User: A binder for this site on ubiquitin-like protein 3 has to cover exposed hydrophobic side chains on a sheet and its loops while accommodating the polar groups among them. What chemistry suits that surface?

Target: MSSNVPADMINLRLILVSGKTKEFLFSPNDSASDIAKHVYDNWPMDWEEEQVSSPNILRLIYQGRFLHGNVTLGALKLPFGKTTVMHLVARETLPEPNSQGQRNREKTGESNCCVIL

Starting binder: MSEEEIEELIERLIKQYSPEISEIIMDILKERVGDNEEEVEKEFRRYIRISVKSQREQLEEEEES

This is the structural model for those sequences.
């Protein structure tokens, strides 16, 4: 059985940091935010270990650049009928803005073994 | 396309990444492989290689059909 894919659809192959891949079809009118939402809502079963808590933390990388959420695939001039490869990452993995670890890392000033400059 | 040409494409693509983007990706990778910078960079290169090889395989399929 064939699918009824319109000639103006774009096929994206998304690659996770784990190396897993999956292809999705989108319209040129779909933005990077729309893509993140769609992928989140249709999260592949094979990606269970990579499941994220929200589509808002998903980011697309194309040719070494993050796509802003409002950038559409049509603005990128991607070819129809061909597969375009992009990377998909989750940004929520950035830690809380507490770069020194205050409570337990006052450096335990009695020991220098943990501070090798 | 030879394996040597693929390695050159990987190096060019890696150079397209800004330091800001590279740092973000490497921070994400640290959660998978730990804080060893050498291992993180190796995983970053592996991540990029997957996309380069995927593109090459796609082109070869189209020429054969």
């Amino acid at each position: 059985m064939s699918s009824n894919v319109p000639a103006d659809m774009i096929n994206l192959r998304l690659i996770l940091v784990s190396g897993k891949t999956k292809e999705f079809l989108f319209s040129p009118n779909d933005s990077a935010s729309d893509i993140a939402k769609h992928v989140y809502d249709n999260w592949p079963m094979d990606w269970e270990e990579e499941q994220v808590s929200s589509p808002n933390i998903l980011r697309l990388i194309y040719q070494g650049r993050f796509l802003h959420g409002n950038v559409t695939l049509g603005a990128l001039k991607l070819p129809f009928g061909k597969t375009t490869v992009m990377h998909l990452v989750a940004r929520e993995t950035l830690p809380e803005p507490n770069s020194q670890g205050q409570r337990n890392r006052e450096k335990t000033g009695e020991s220098n073994c943990c501070v090798i400059l | 396309m030879s394996e040597e040409e693929i390695e050159e494409l990987i190096e060019r693509l890696i150079k397209q990444y800004s330091p800001e983007i590279s740092e973000i990706i490497m921070d994400i990778l640290k959660e998978r492989v730990g804080d060893n910078e050498e291992e993180v960079e190796k995983e970053f290169r592996r991540y990029i290689r997957i996309s380069v090889k995927s593109q090459r395989e796609q082109l070869e399929e189209e020429e054969e059909s």

Advisor: The structures and outcomes I describe are a model's predictions, plausible but untested. The binder starts with three helices, the second lying against target V17, I61 and F66, the third crossing the sheet near target I15 and H87. Mutations always refer to the binder, and the baseline is the best design so far.

User: I'm curious whether I21->R with E31->D holds the target more firmly than the starting baseline.

Advisor: Binder I21 rests on target R65 and F66, while E31 has no steady partner. The predicted hold is less firm. No reliable pose emerges, but an arginine beside target R65 may be repelled.

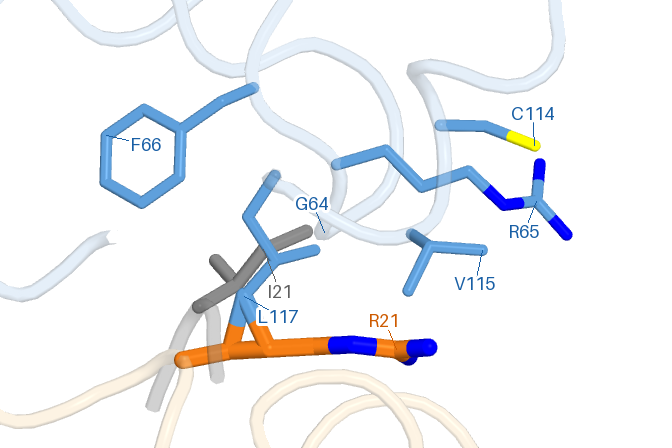
I21->R near target G64, R65 and F66, with the old side chain gray, the new one orange and target residues blue. These views use one predicted model apiece and draw its polar contacts as dashes; the description keeps to bonds found in a majority of the models.

User: Would E31->Q, R32->V and I50->K be worth keeping?

Advisor: Binder R32 touches target V17 and S18, and I50 covers target I15 and G19. No, predicted binding declines sharply. The placement is uncertain, though burying lysine's charge against a hydrophobic patch could be costly.

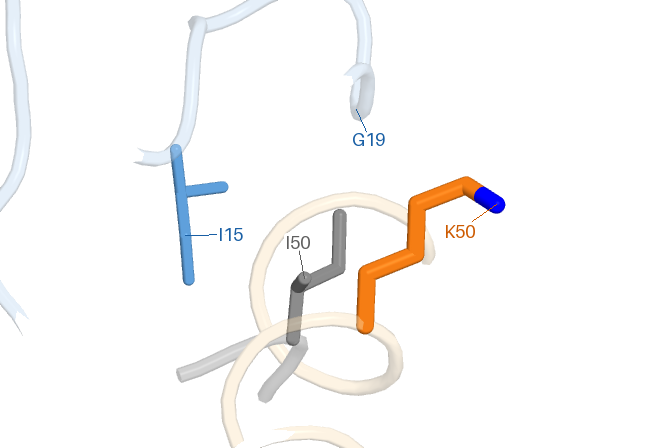
I50->K beside target I15 and G19.

User: Describe how the mutant with I24->W, E31->Y and Y47->V binds.

Advisor: Binder I24 meets target F66, while Y47 spans target I15, L16, V17, H87 and V89, hydrogen bonding to H87 and the I15 backbone. Modelled binding is far weaker. There is no dependable pose, but valine probably cannot fill tyrosine's space.

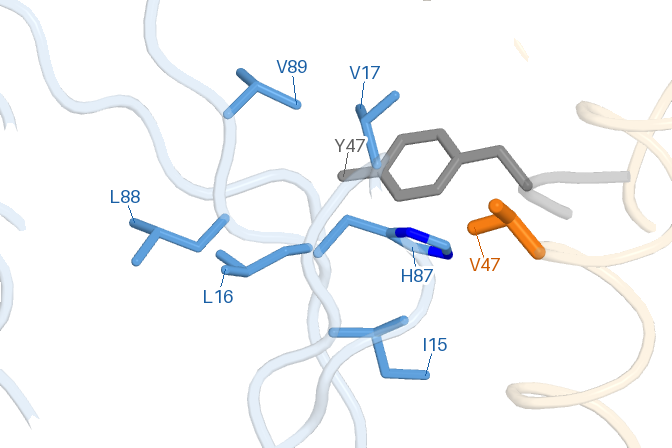
Y47->V among target I15, V17, H87 and V89.

User: Do Y17->W, I21->T and S54->M give a firmer hold?

Advisor: Binder Y17 lies on target I61 and G64, I21 on target R65 and F66, and S54 hydrogen bonds to target R13. Yes, the predicted hold is firmer, and this becomes the baseline. W17 also reaches target H87, binder T21 and S18 hydrogen bond to the target G64 backbone, and M54 meets target R13 and T21. Broader packing and a better anchored loop may both help, though no mutation is isolated.

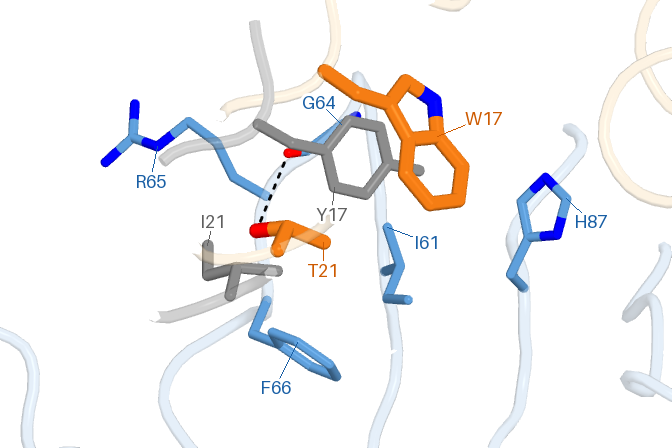
I21->T and Y17->W with target I61, G64, F66 and H87.

User: Are M1->P and Q58->L worth adopting?

Advisor: Binder M1 has no lasting contact, and Q58 leans on target T83. Yes, computed binding improves, so both carry forward. P1 stays free, L58 keeps the same partner, and binder Q55 picks up target V85. Leucine may suit threonine's methyl group better than an amide does.

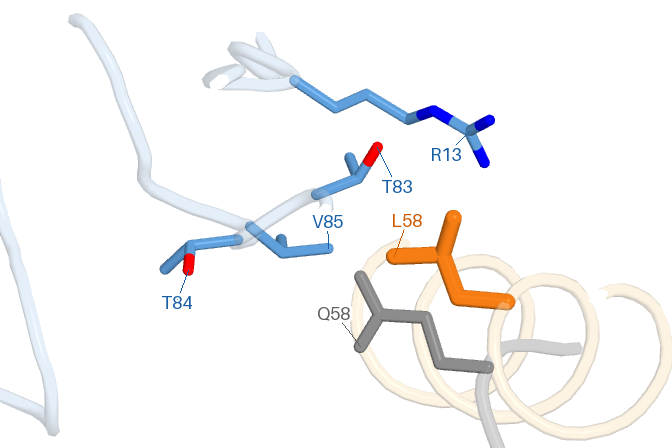
Q58->L near target R13, T83 and V85.

User: How does the mutant with T21->I, E57->D and L58->I compare?

Advisor: Binder T21 hydrogen bonds to target G64, E57 grazes target R13, and L58 touches target T83. It is predicted to bind much more weakly. I58 adds target R13 and V85, but I21 lacks a hydroxyl, and binder S18 also loses a bond to G64. Extra packing apparently cannot repay those losses.

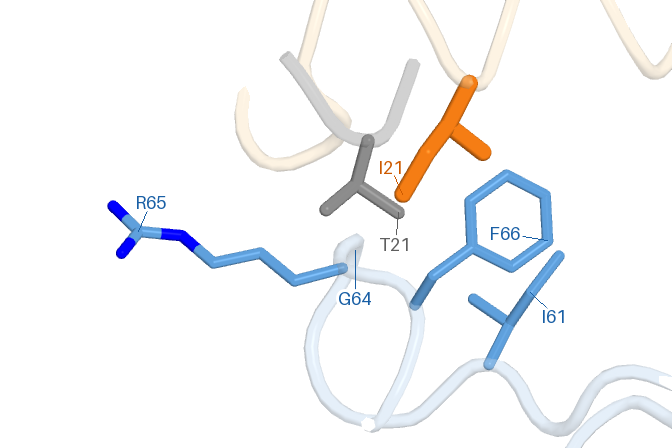
T21->I beside target I61, G64, R65 and F66.

User: Is the target held more firmly with E8->R, Q16->G, S51->D and S65->Q?

Advisor: Binder Q16 brushes target Q63, S51 hydrogen bonds to target H87, and the others lack steady partners. Yes, the model predicts firmer binding, and all four join the baseline. The G16 backbone bonds to target R65, while D51 keeps the H87 bond and lies against target I15 and H87. Glycine's flexibility may help the helix end fit, but credit cannot be separated.

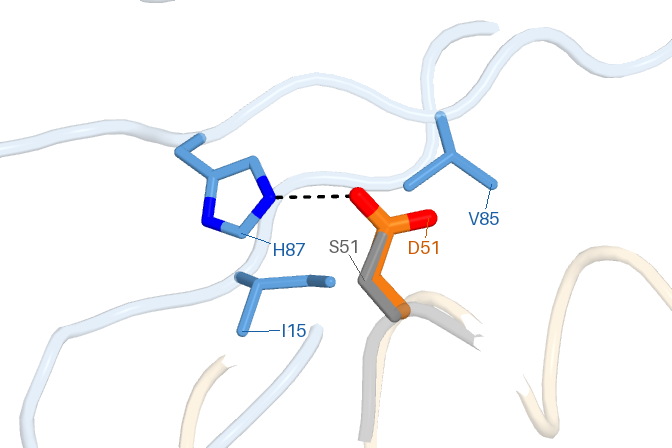
S51->D near target I15, V85 and H87, with the old binder laid onto the new pose.

User: Would S18->M with Y47->F be worth keeping?

Advisor: Binder S18 pairs with the target G64 backbone and touches R65, while Y47 bonds to target H87. No, expected binding falls steeply. M18 keeps its contacts, but the pose shifts, and F47 loses that bond along with target I15 and L16. The missing hydroxyl is a likely cause.

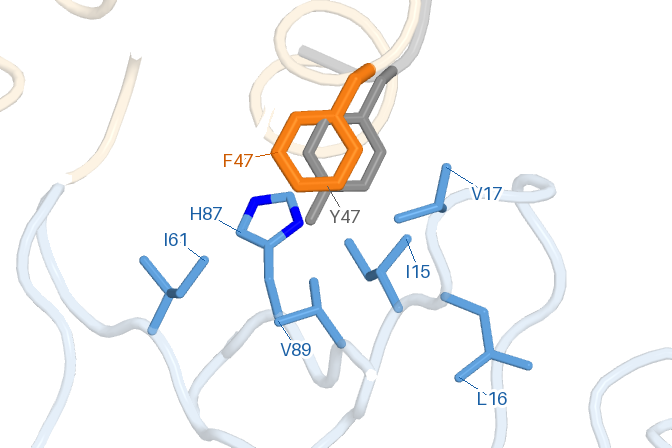
Y47->F among target I15, L16, V17 and H87.

User: Describe binding with L13->E and D51->S.

Advisor: Binder L13 touches target C114, and D51 bonds to target H87. Predicted binding is about the same, so the baseline stays. E13 disengages and S51 only skims the sheet, suggesting that neither old contact is essential.

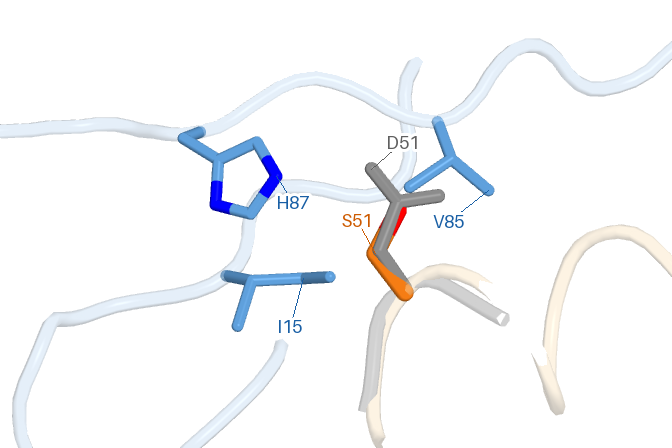
D51->S near target I15, V85 and H87.

User: I wonder whether E23->M, I24->V and Y47->F tighten the hold.

Advisor: Binder E23 has no steady partner, I24 touches target F66 and L94, and Y47 bonds to target H87. No, the computed hold is far looser. V24 adds target R91 and P95, yet F47 again loses the bond and part of its packing, which probably matters more.

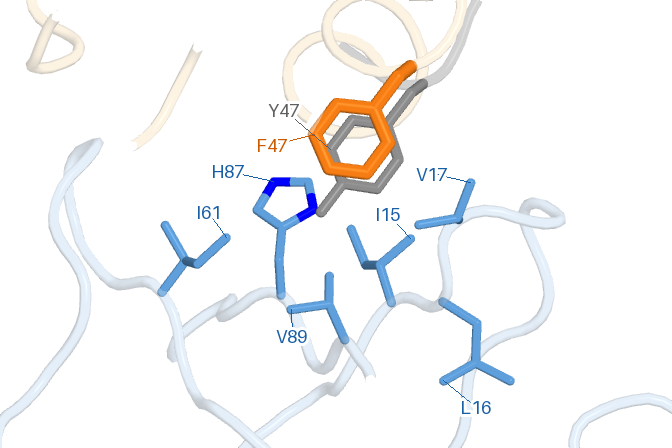
Y47->F with target I15, V17, I61 and H87.

User: Should L9->Y and Q55->Y be adopted?

Advisor: Binder L9 touches target L117, while Q55 meets target V85 and bonds to the C114 backbone. No, predicted binding drops greatly. Neither tyrosine finds a stable contact, and binder Y47 and D51 lose their bonds to target H87. The rings may be too bulky here.

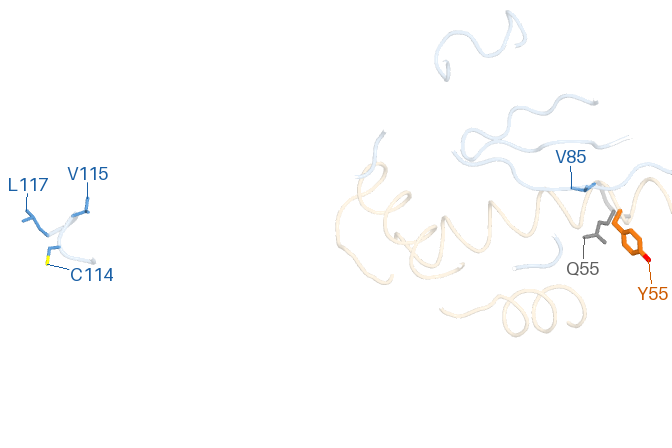
Q55->Y near target V85, C114 and L117.

User: How does the mutant with S18->V, E20->P, I28->L and E62->R bind?

Advisor: Binder S18 bonds to target G64, E20 is free, I28 touches target V17 and R91, and E62 forms a salt bridge with target K82. Modelled binding is much weaker. The pose moves, L28 meets target V17 and V89, binder W17 and V18 leave G64, and the bridge disappears. Releasing the target loop plausibly contributes.

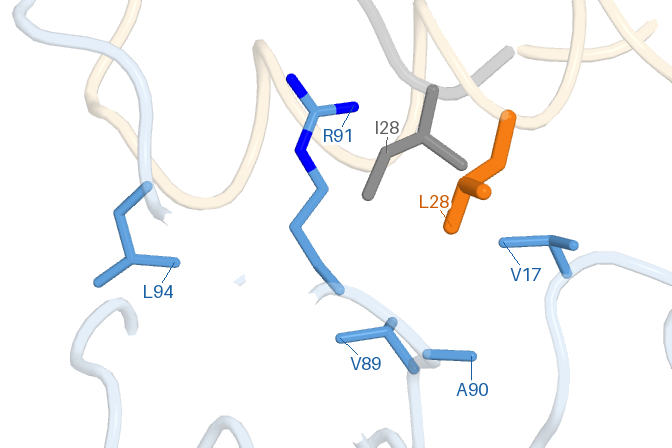
I28->L near target V17, V89 and R91.

User: Do L9->M, Q55->H, R56->K and L59->Y bind the target more firmly?

Advisor: Binder L9 rests on target L117, which R56 and L59 graze, and Q55 bonds to target C114. No, far less firmly, by prediction. H55 keeps target V85 but loses the bond, and the other three disengage, so the grip on the target's tail may matter.

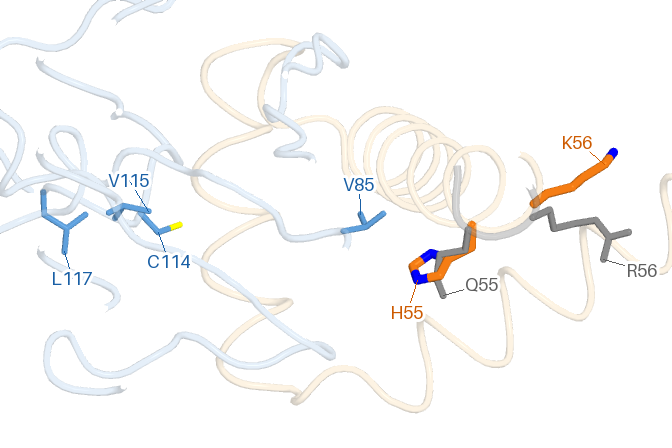
Q55->H and R56->K near target V85, C114 and L117.

User: Would I24->V, E31->R and Y47->F help binding?

Advisor: Binder I24 touches target F66 and L94, E31 now pairs with target R91, and Y47 bonds to target H87. No, expected binding declines sharply. V24 trades L94 for R91, R31 pairs with target E92, and F47 lacks the H87 bond. The replacement salt bridge seems insufficient compensation.

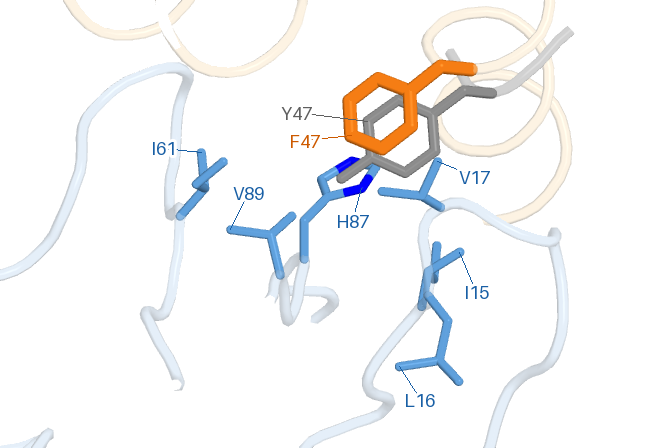
Y47->F beside target V17, H87 and V89.

User: Describe the mutant with W17->F, Y47->F, K53->R and Q55->E.

Advisor: Binder W17 covers target I61, G64 and H87, Y47 and Q55 bond to target H87 and C114 respectively, and K53 is free. Predicted binding is far weaker. In a shifted pose, F17 retains only G64 and both bonds vanish. Several losses probably add up.

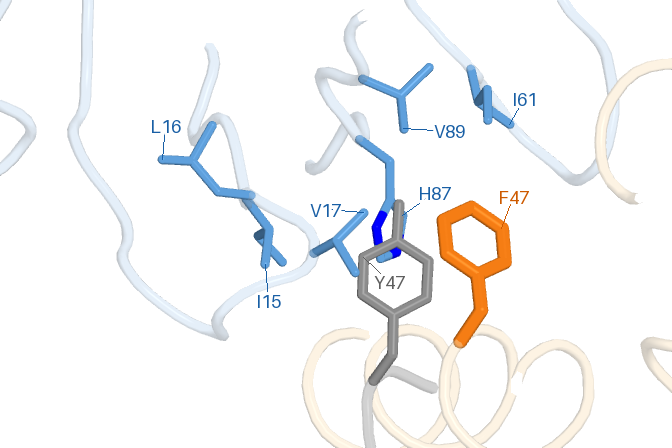
Y47->F near target I15, I61 and H87.

User: Is the hold firmer with L9->A, G16->A, Y47->F and D51->S?

Advisor: Binder L9 touches target L117, G16 bonds to target R65, and Y47 and D51 both bond to target H87. No, the modelled hold is much looser. A9 loses contact and all three bonds go. Leaving histidine without either polar partner may be especially costly.

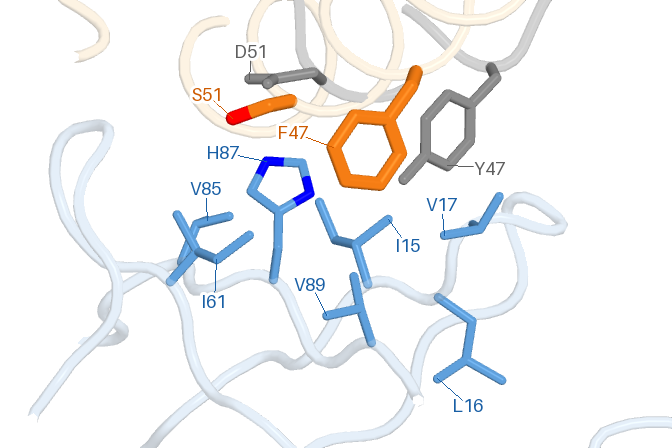
Y47->F and D51->S around target I15, V85 and H87.

User: Are T21->I, R56->L and E61->A worth keeping?

Advisor: Binder T21 bonds to target G64, R56 brushes target L117, and E61 has no steady partner. No, computed binding declines. I21 keeps target I61 and F66 but loses G64, again suggesting a role for threonine's hydroxyl.

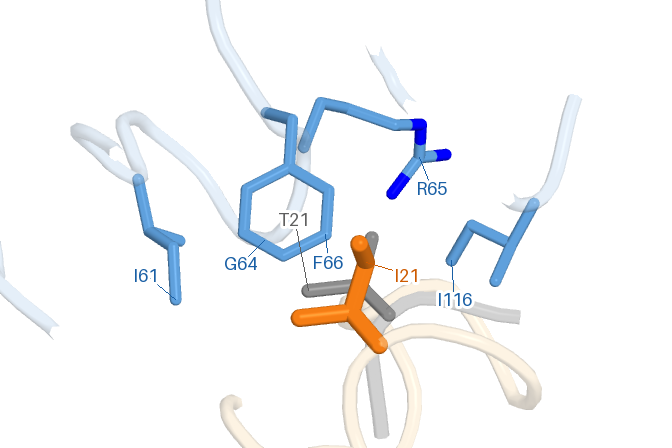
T21->I with target I61, G64 and F66.

User: How do L13->Y, R46->G and E62->R compare with the baseline?

Advisor: Binder L13 touches target C114, R46 grazes target S18, and E62 pairs with target K82. The mutant is predicted to bind more weakly. Y13 and G46 make no lasting contact, and R62 hardly reaches K82. Like charges may repel, and glycine may loosen the helix.

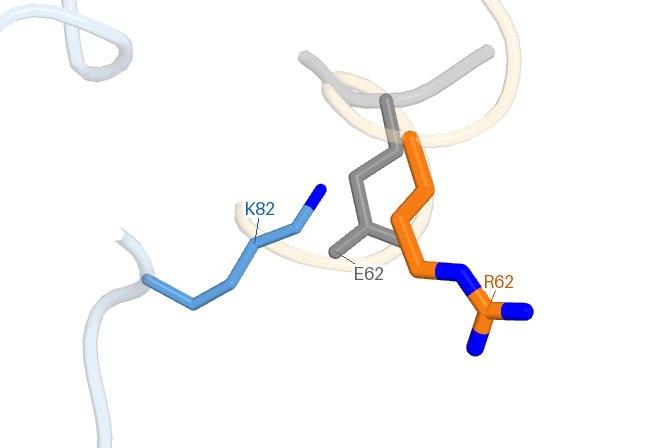
E62->R beside target K82.

User: Do E20->Q and E43->Y leave the target more firmly bound?

Advisor: Neither glutamate contacts the target steadily. No, about as firmly in the prediction, so the baseline stands. Both replacements also lack steady partners, which probably explains the tolerance.

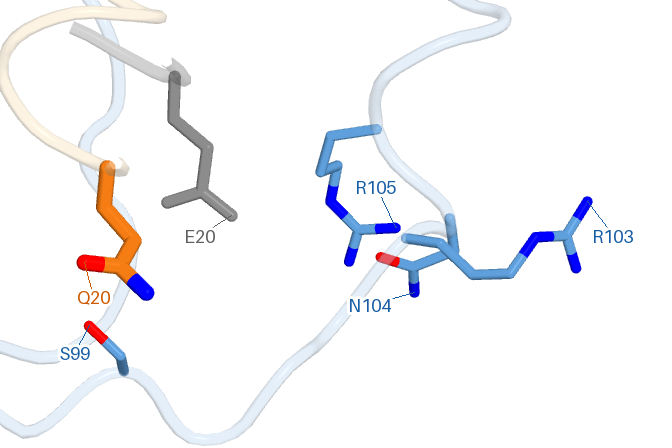
E20->Q with target S99, R103, N104 and R105.

User: Which design comes out best, and what does this target want?

Advisor: The best carries M1->P, E8->R, Q16->G, Y17->W, I21->T, S51->D, S54->M, Q58->L and S65->Q. It is predicted to bind far better than the start, with a confidently modelled interface.

Final binder: PSEEEIERLIERLIKGWSPETSEIIMDILKERVGDNEEEVEKEFRRYIRIDVKMQRELLEEEEEQ

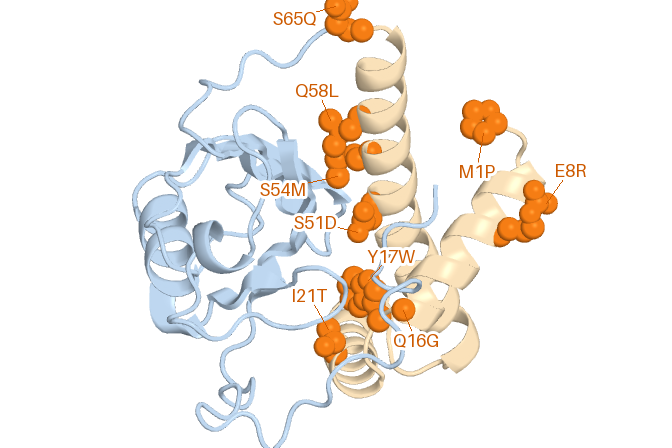
The final complex, with the target pale blue, the binder pale orange and side chains that differ from the start as orange spheres.

The predictions favor hydrophobic coverage with well-placed hydrogen bonds. On the sheet, that means tyrosine at binder position 47, reaching target H87, with nonpolar I50, M54 and L58 along the same helix. Around target I61 to F66, they favor flexible G16, a large aromatic W17, small S18 and hydroxyl-bearing T21 on the binder. At the edges, binder L9 and Q55 hold the target's tail, while acidic E31 and E62 meet target R91 and K82. Binder positions 20, 43 and 51 appear more forgiving.

They disfavor removing the hydroxyl at binder 21 or 47, rings at 55, and positive charge at 21, 50 or 62. Because every mutant combines several mutations, these preferences are inferences, best supported where a loss recurs, as with Y47->F and T21->I.